Interviewer: The target is a YbgC/FadM family acyl-CoA thioesterase from Alphaproteobacteria: MNNLSKSQAGNQTQNHIHALRVYWEDTDAAGIVYYANYLKYTERARSEILYAAGIDQTEMRETGGVVLAVRACNTEYHLPARLGDQLEVHTAVIAVKGASFELRQTVMRGIDALVVMDVRLACIDPISGKPARLPAQIKAVLSGTKV

The starting antibody Fv is: VH: QVQLQESGPGLVKPSETLSLTCTVSGGSINKRGVSWGWIRQPPGKGLEWIGSILFEGIAYYNPSLKSRVTISVDTSKNQFSLKMNSMTAADTAVYYCARISPMYSDDPGARTGSAVDYWGQGTLVTVSS VL: QSALTQPPSVSGAPGQRVAISCTGSSANIGGGYTVHWYQQLPRTAPKLLIYGNSNRPSGVPDRFSGSQSGTSASLVITGLQPEDEADYFCQSTDQTRQMMVFGTGTKVTVL

The two are predicted to dock like this:
Amino acid sequence: MNNLSKSQAGNQTQNHIHALRVYWEDTDAAGIVYYANYLKYTERARSEILYAAGIDQTEMRETGGVVLAVRACNTEYHLPARLGDQLEVHTAVIAVKGASFELRQTVMRGIDALVVMDVRLACIDPISGKPARLPAQIKAVLSGTKV
Amino acid sequence: QVQLQESGPGLVKPSETLSLTCTVSGGSINKRGVSWGWIRQPPGKGLEWIGSILFEGIAYYNPSLKSRVTISVDTSKNQFSLKMNSMTAADTAVYYCARISPMYSDDPGARTGSAVDYWGQGTLVTVSS
Amino acid sequence: QSALTQPPSVSGAPGQRVAISCTGSSANIGGGYTVHWYQQLPRTAPKLLIYGNSNRPSGVPDRFSGSQSGTSASLVITGLQPEDEADYFCQSTDQTRQMMVFGTGTKVTVL
Repeated sequence: MNNLSKSQAGNQTQNHIHALRVYWEDTDAAGIVYYANYLKYTERARSEILYAAGIDQTEMRETGGVVLAVRACNTEYHLPARLGDQLEVHTAVIAVKGASFELRQTVMRGIDALVVMDVRLACIDPISGKPARLPAQIKAVLSGTKV
Repeated sequence: QVQLQESGPGLVKPSETLSLTCTVSGGSINKRGVSWGWIRQPPGKGLEWIGSILFEGIAYYNPSLKSRVTISVDTSKNQFSLKMNSMTAADTAVYYCARISPMYSDDPGARTGSAVDYWGQGTLVTVSS
Repeated sequence: QSALTQPPSVSGAPGQRVAISCTGSSANIGGGYTVHWYQQLPRTAPKLLIYGNSNRPSGVPDRFSGSQSGTSASLVITGLQPEDEADYFCQSTDQTRQMMVFGTGTKVTVL
């Protein structure tokens, strides 16, 4: 439960929180996190949501025949993160459809919002590359009623 | 130009709940990356941050006040609000609503944080028995 | 302690230079978190005066300047004018407590 909402403020946002530290490898010559690395941070946060729900992505591919893939990403960079920063990725569900869903992921340093990212993911058949229906267990995790 | 205006009672009895509302005009409350906050100032004293909330519902509170404070957003009215339970005389202060925005720094070593770029005019709340 | 330390008051004659210190700890200013400054004229709300250690918002005269070093920050007013008589507050972020922290405030008196 502690990886779920601590900042629930009465809207539909689910407060899944993934904590991380900025390491040297994440930073560029200017001493800040290279902008593309925020995609790695938000990916880790999404994976941790699935792990907490007992969903194995390898099994989903091998047995379930589907994978999740990022189809679109809209990112706003407000403040840079630096070496040694302790960050939290907050993940909220925007929409869930039959073969896709949308998340808002906010990278926080303490009370400061550094990066705001809207991500659309699709469920696909990895052989054909075509859309596939979201597994029921994915829809359950994303519903917000389990948290 | 963004303007913030507090509204609510100026007098609260001890042990009761303070409810304040801040109306945002000249701009939208759902601006990404911006927080909406409450800051108070006891008469003749300094400023104390109570808490802040992003439009998405991510809220942070002063740890010393967290157990009795709730901040919420009403996007349909372009408003955010403060509830503070169990008021005492020590809570007598001018209460400001605030827009807290990311602020760039030219300092290459800096961890840039957010600052208050717009303040409400403030409303005095007196707790009197 | 959740406050940054400032001197309670400073004073100067018109045209003079005054400096206001703001002292924090490794959890805030000393950790590299930027310092912002607010001017509060009598019976008014504070207004942002300096942000990001040293940047001036549009409309703030260049006689106001800010700097940061170590665990401390400084606001300097050169060419002091009567309208500069106000309370001045610094502000930073405290990472350990995850909160916005303000300085104790400094009253500037113009003699």

Designer: Every structure and outcome here is a computed prediction, and none has been checked by experiment.

Interviewer: Numbering sequentially along each chain, what does heavy-chain R32K+Y60F do?

Designer: Arg32, in CDR-H1, contacts the target's Asn74, Glu76, Arg104 and Val116. Tyr60, in CDR-H2, lies against target Met108, Gly110 and Ile111 and hydrogen-bonds to Glu88, His90 and the Gly110 backbone. Predicted binding is improved, making this the running best. The pose moves, Lys32 adds a salt bridge to target Asp118, and Phe60 keeps the packing without the hydrogen bonds. The added bridge may help, but neither substitution can be credited separately.

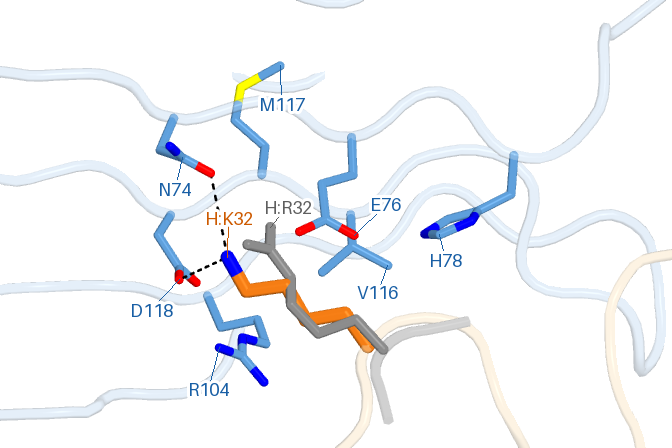
Heavy-chain R32K near target Glu76 and Asp118, with the old side chain gray, the new one orange and target residues blue. Throughout, dashed lines are the polar contacts of just the one model drawn; a bond that most other predictions lack is treated as absent in the text.

Interviewer: What about heavy-chain P102Y, in CDR-H3?

Designer: Pro102 rests against the target's His78 and Leu79. Predicted binding is sharply reduced. Tyrosine touches the same residues, though heavy-chain Glu56 loses a salt bridge to target Arg104. Proline's compact, rigid ring may be shaping the loop.

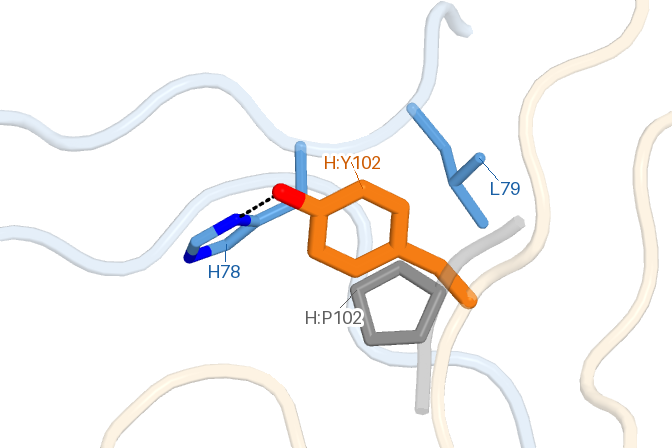
Heavy-chain P102Y beside target His78 and Leu79.

Interviewer: And heavy-chain G57D+F60Y?

Designer: Gly57, in CDR-H2, only grazes target Ser7, while Phe60 covers Met108, Gly110 and Ile111. The pair is expected to help and becomes the running best. Asp57 hydrogen-bonds to target Asn15, and Tyr60 regains its bond to the Gly110 backbone. The pose shifts, bringing heavy-chain Phe55 against target Arg104 and Val116, while Lys32 lets go of Asn74. Any of the gains could contribute.

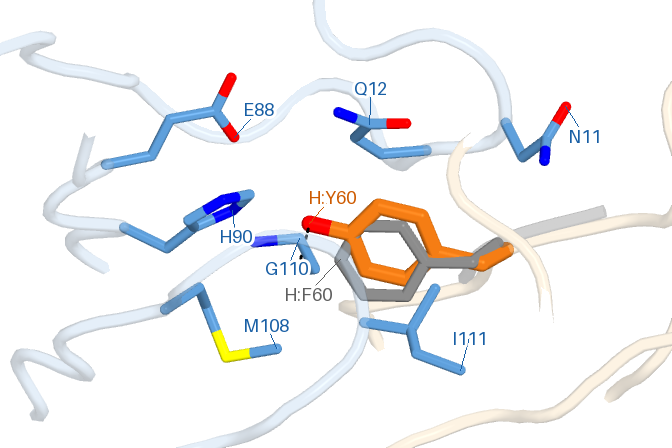
Heavy-chain F60Y with target Met108, Gly110 and Ile111.

Interviewer: How does heavy-chain L54E+S114R fare?

Designer: Leu54, in CDR-H2, lightly touches the target's Thr106, Met108 and Ala113. Ser114, in CDR-H3, hydrogen-bonds to target Asp112 through both backbone and side chain. This candidate is expected to hurt badly, and no reliable binding arrangement emerges. Glutamate may suit that largely nonpolar patch poorly, or arginine may be too bulky despite its complementary charge.

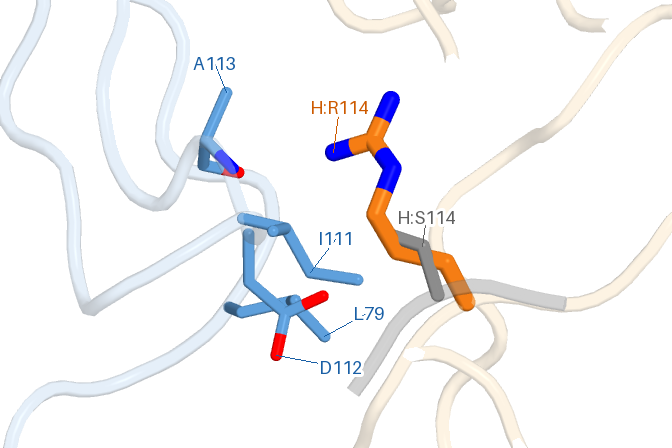
Heavy-chain S114R near target Asp112.

Interviewer: What happens with light-chain M99I?

Designer: Met99, in CDR-L3, just brushes target Ile111. Predicted binding is unchanged, so methionine stays. Isoleucine makes the same faint contact, although the pose moves and heavy-chain Pro63 meets target Leu4. This position seems peripheral.

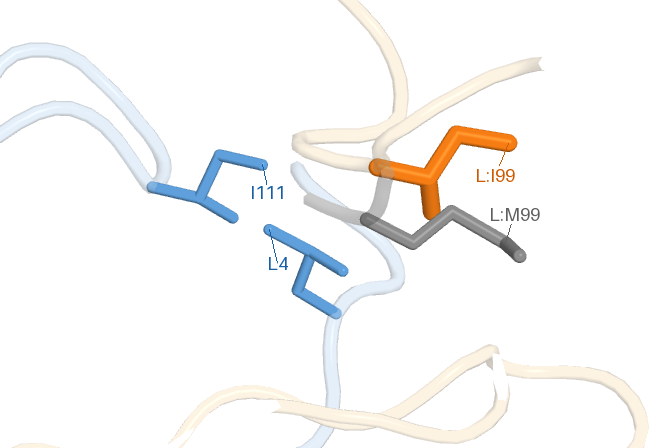
Light-chain M99I with target Leu4 and Ile111.

Interviewer: Next, heavy-chain L54N+Y60I?

Designer: Leu54 sits loosely by target Met108, and Tyr60 spans Met108, Gly110 and Ile111. Predicted binding is reduced. Asn54 makes only glancing contact, and Ile60 keeps just Ile111. In the altered pose, heavy-chain Lys32 trades its salt bridge with target Asp118 for one with Glu76. Thinner hydrophobic packing could be responsible, but the two effects cannot be separated.

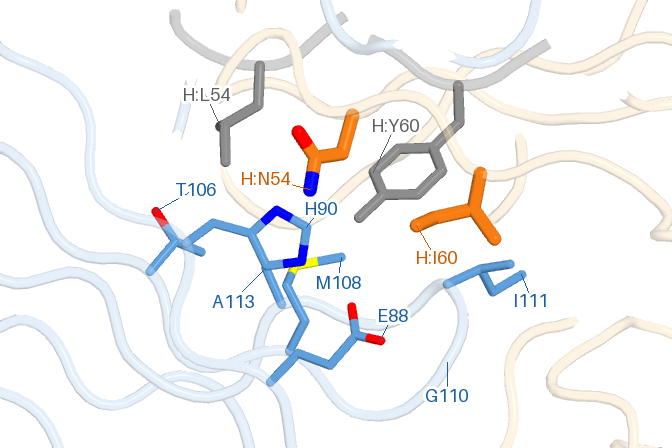
Heavy-chain L54N+Y60I near target Met108, Ile111 and Ala113.

Interviewer: What does heavy-chain P102I do?

Designer: It replaces the proline lying against target His78 and Leu79, and is expected to hurt considerably. Isoleucine retains only Leu79, the pose changes, and light-chain Thr93 loses its hydrogen bond to target Asp112. With both an aromatic and an aliphatic replacement faring poorly, proline's shape or backbone restraint probably matters more than hydrophobicity.

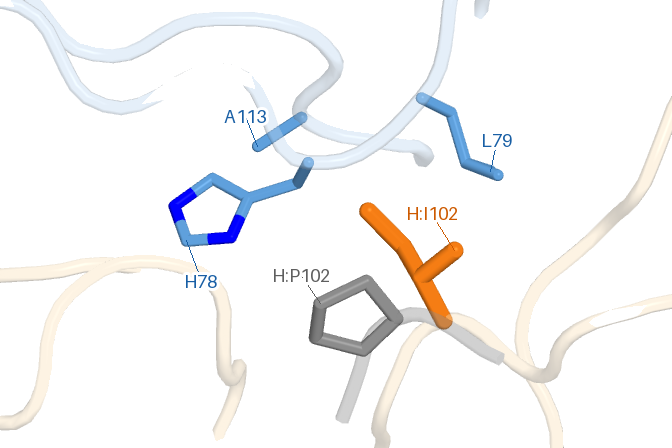
Heavy-chain P102I with target His78 and Leu79.

Interviewer: And heavy-chain A59S+Y60N?

Designer: Ala59, in CDR-H2, skims target Asn11, while Tyr60 has its packing and its bond to the Gly110 backbone. The candidate leaves predicted binding unchanged and is set aside. Ser59 has no lasting contact, and Asn60 touches only target Ile111. The contacts do not explain this tolerance, but it cautions against calling the ring essential.

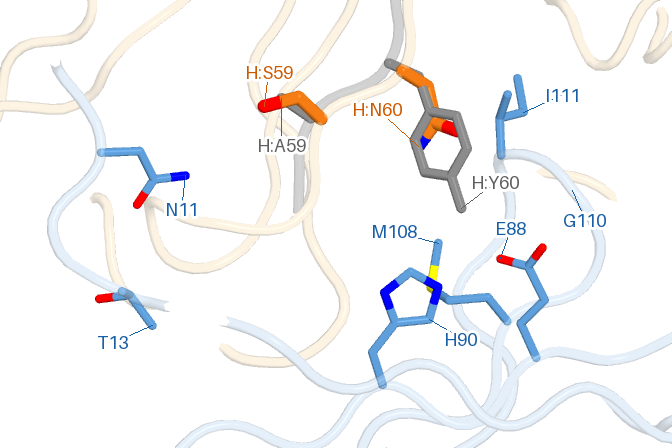
Heavy-chain A59S+Y60N near target Asn11 and Ile111.

Interviewer: What about heavy-chain G109Y?

Designer: Gly109, in CDR-H3, is at the fringe of target Arg82. Predicted binding stays level, so glycine remains. Tyrosine also scarcely reaches Arg82, though heavy-chain Thr112 picks up target Leu79. The ring probably finds room but little to grip.

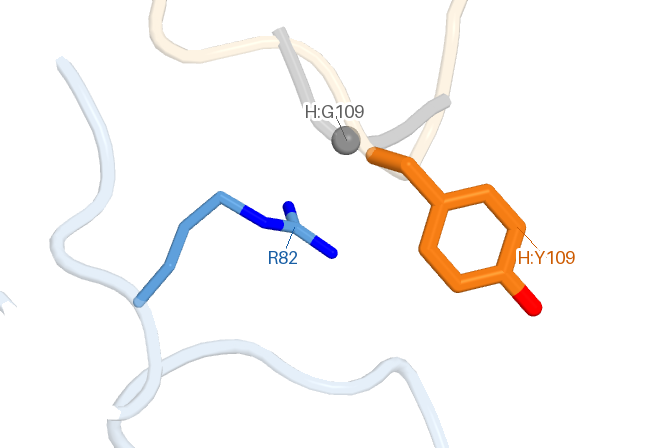
Heavy-chain G109Y beside target Arg82.

Interviewer: How about heavy-chain D57N+Y60I?

Designer: Asp57 hydrogen-bonds to target Asn15, and Tyr60 lies across Met108, Gly110 and Ile111. These substitutions are expected to hurt. Asn57 holds no steady contact, Ile60 keeps only Ile111, and the pose shifts. Since Asn60 sheds similar contacts without a predicted penalty, the lost Asn15 bond or isoleucine's branched shape may be to blame.

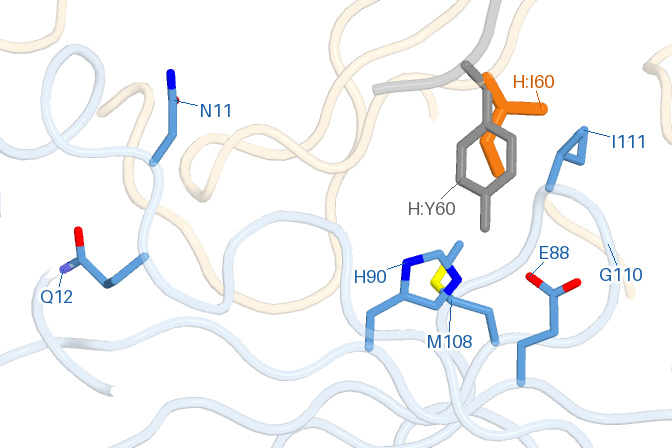
Heavy-chain Y60I with target Met108, Gly110 and Ile111.

Interviewer: What does heavy-chain S114D do by itself?

Designer: Ser114 is hydrogen-bonded to target Asp112. Predicted binding is greatly reduced, and the complex has no dependable pose. Aspartate would set one negative charge against another. The arginine candidate also fares poorly, albeit alongside another substitution, so this spot probably favors a small, neutral hydrogen-bond donor.

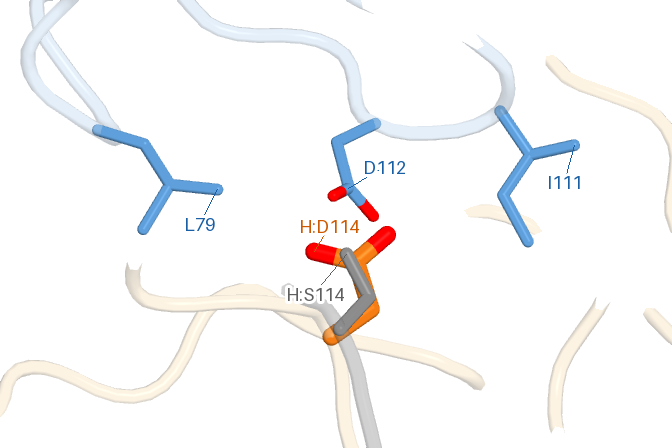
Heavy-chain S114D near target Asp112.

Interviewer: And heavy-chain T112S?

Designer: Thr112, in CDR-H3, hydrogen-bonds through its backbone to target Arg109. With serine, predicted binding is improved, and this becomes the running best. Ser112 keeps that bond and settles against target Leu79, while heavy-chain Tyr104 reaches target Pro80. Removing the methyl group plausibly lets the loop sit closer.

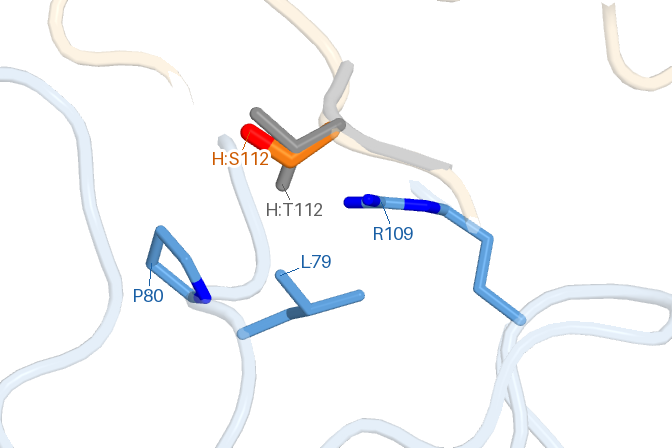
Heavy-chain T112S with target Leu79, Pro80 and Arg109.

Interviewer: What comes of heavy-chain I58V+S112T?

Designer: Ile58, in CDR-H2, nestles against the target's His90, Thr106 and Met108, and Ser112 contacts Leu79 and Arg109. A large reduction in binding is predicted. The shorter valine misses Thr106, threonine gives up Leu79, and heavy-chain Tyr104 leaves target Pro80. Undoing the serine gain probably explains part of the drop, and looser packing at 58 may add to it.

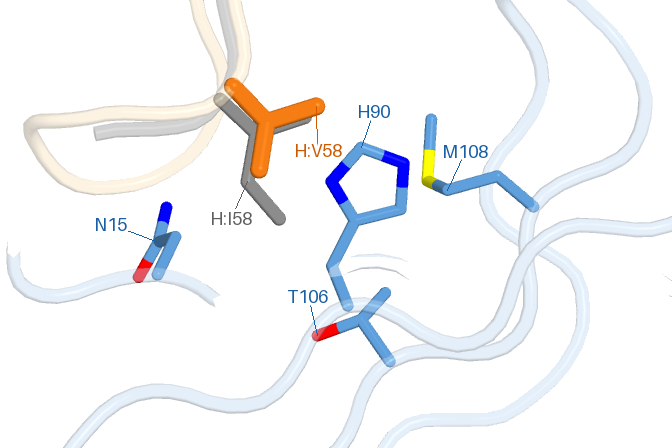
Heavy-chain I58V with target His90, Thr106 and Met108.

Interviewer: What about heavy-chain Y60F alone?

Designer: Besides its packing, Tyr60 now hydrogen-bonds to target His90 and the Gly110 backbone. Predicted binding is unchanged, and tyrosine is retained. Phenylalanine loses those bonds but still covers Met108, Gly110 and Ile111. The hydroxyl seems to add little, hinting that Lys32 and Asp57 drive the earlier paired gains, though neither is isolated.

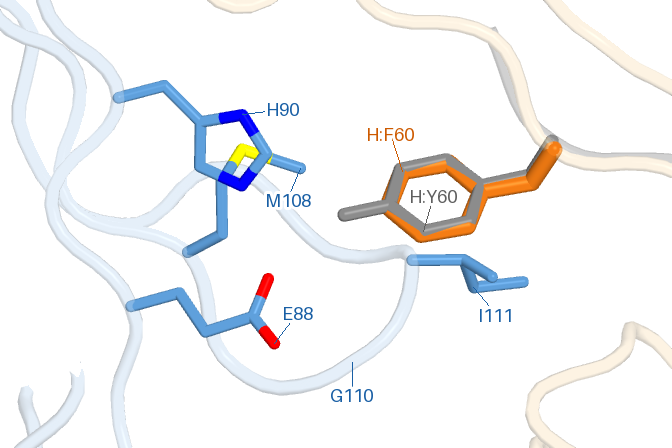
Heavy-chain Y60F near target His90, Met108, Gly110 and Ile111.

Interviewer: And heavy-chain G113S?

Designer: Gly113, in CDR-H3, is in faint contact with target Leu79 and Asp112. Serine is expected neither to help nor to hurt, so it is not kept. It merely grazes Asp112, apparently fitting without forming anything useful.

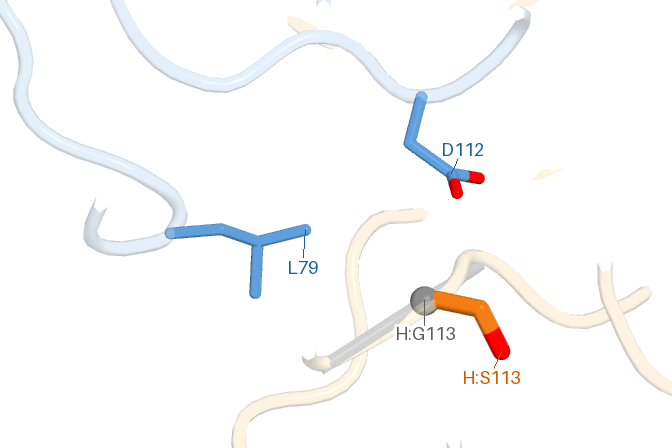
Heavy-chain G113S with target Leu79 and Asp112.

Interviewer: What does heavy-chain G113D do?

Designer: It replaces that same glycine near target Leu79 and Asp112. Predicted binding is again unchanged, and glycine stays. Aspartate hardly touches either residue, although light-chain Thr93 loses its bond to Asp112. The charge is probably tolerated because 113 engages the target so much less than 114.

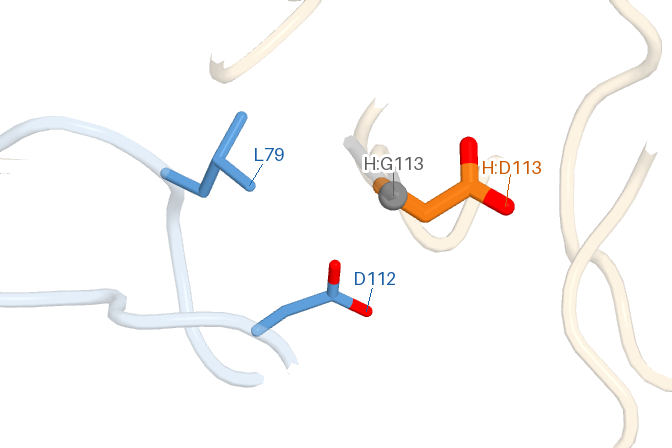
Heavy-chain G113D with target Leu79 and Asp112.

Interviewer: Which design is best overall?

Designer: The one carrying heavy-chain R32K+G57D+T112S, with Tyr60 restored. Its predicted binding is greatly improved over the start, and its interface is modelled with confidence: VH: QVQLQESGPGLVKPSETLSLTCTVSGGSINKKGVSWGWIRQPPGKGLEWIGSILFEDIAYYNPSLKSRVTISVDTSKNQFSLKMNSMTAADTAVYYCARISPMYSDDPGARSGSAVDYWGQGTLVTVSS VL: QSALTQPPSVSGAPGQRVAISCTGSSANIGGGYTVHWYQQLPRTAPKLLIYGNSNRPSGVPDRFSGSQSGTSASLVITGLQPEDEADYFCQSTDQTRQMMVFGTGTKVTVL

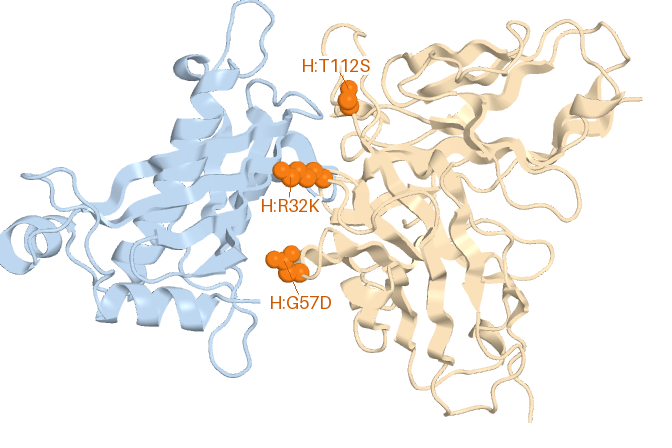
The whole final complex, with the target pale blue, the binder pale orange and side chains that differ from the start as orange spheres.

Interviewer: What does this target want from a binder?

Designer: The predictions favor a closely fitted heavy-chain CDR-H3: proline at 102 against target His78 and Leu79, serine at 112 by Leu79 and Arg109, and serine at 114 bonding to Asp112. Heavy-chain Arg111 pairs with target Asp85, and light-chain Thr93 also bonds to Asp112, though neither is varied.

On the target's strands, they favor hydrophobic heavy-chain residues, with Leu54 and Ile58 around Met108 and Phe55 against Arg104 and Val116. Heavy-chain Lys32 reaches target Asp118, and Asp57 bonds to target Asn15. Tyrosine and phenylalanine serve equally at heavy-chain 60, while heavy-chain 109 and 113 and light-chain 99 tolerate the substitutions tried.

In the heavy chain, the predictions argue against tyrosine or isoleucine at 102, threonine at 112 and aspartate at 114. On evidence from paired substitutions only, they also discourage arginine at 114, polar residues at 54, asparagine at 57, valine at 58 and isoleucine at 60.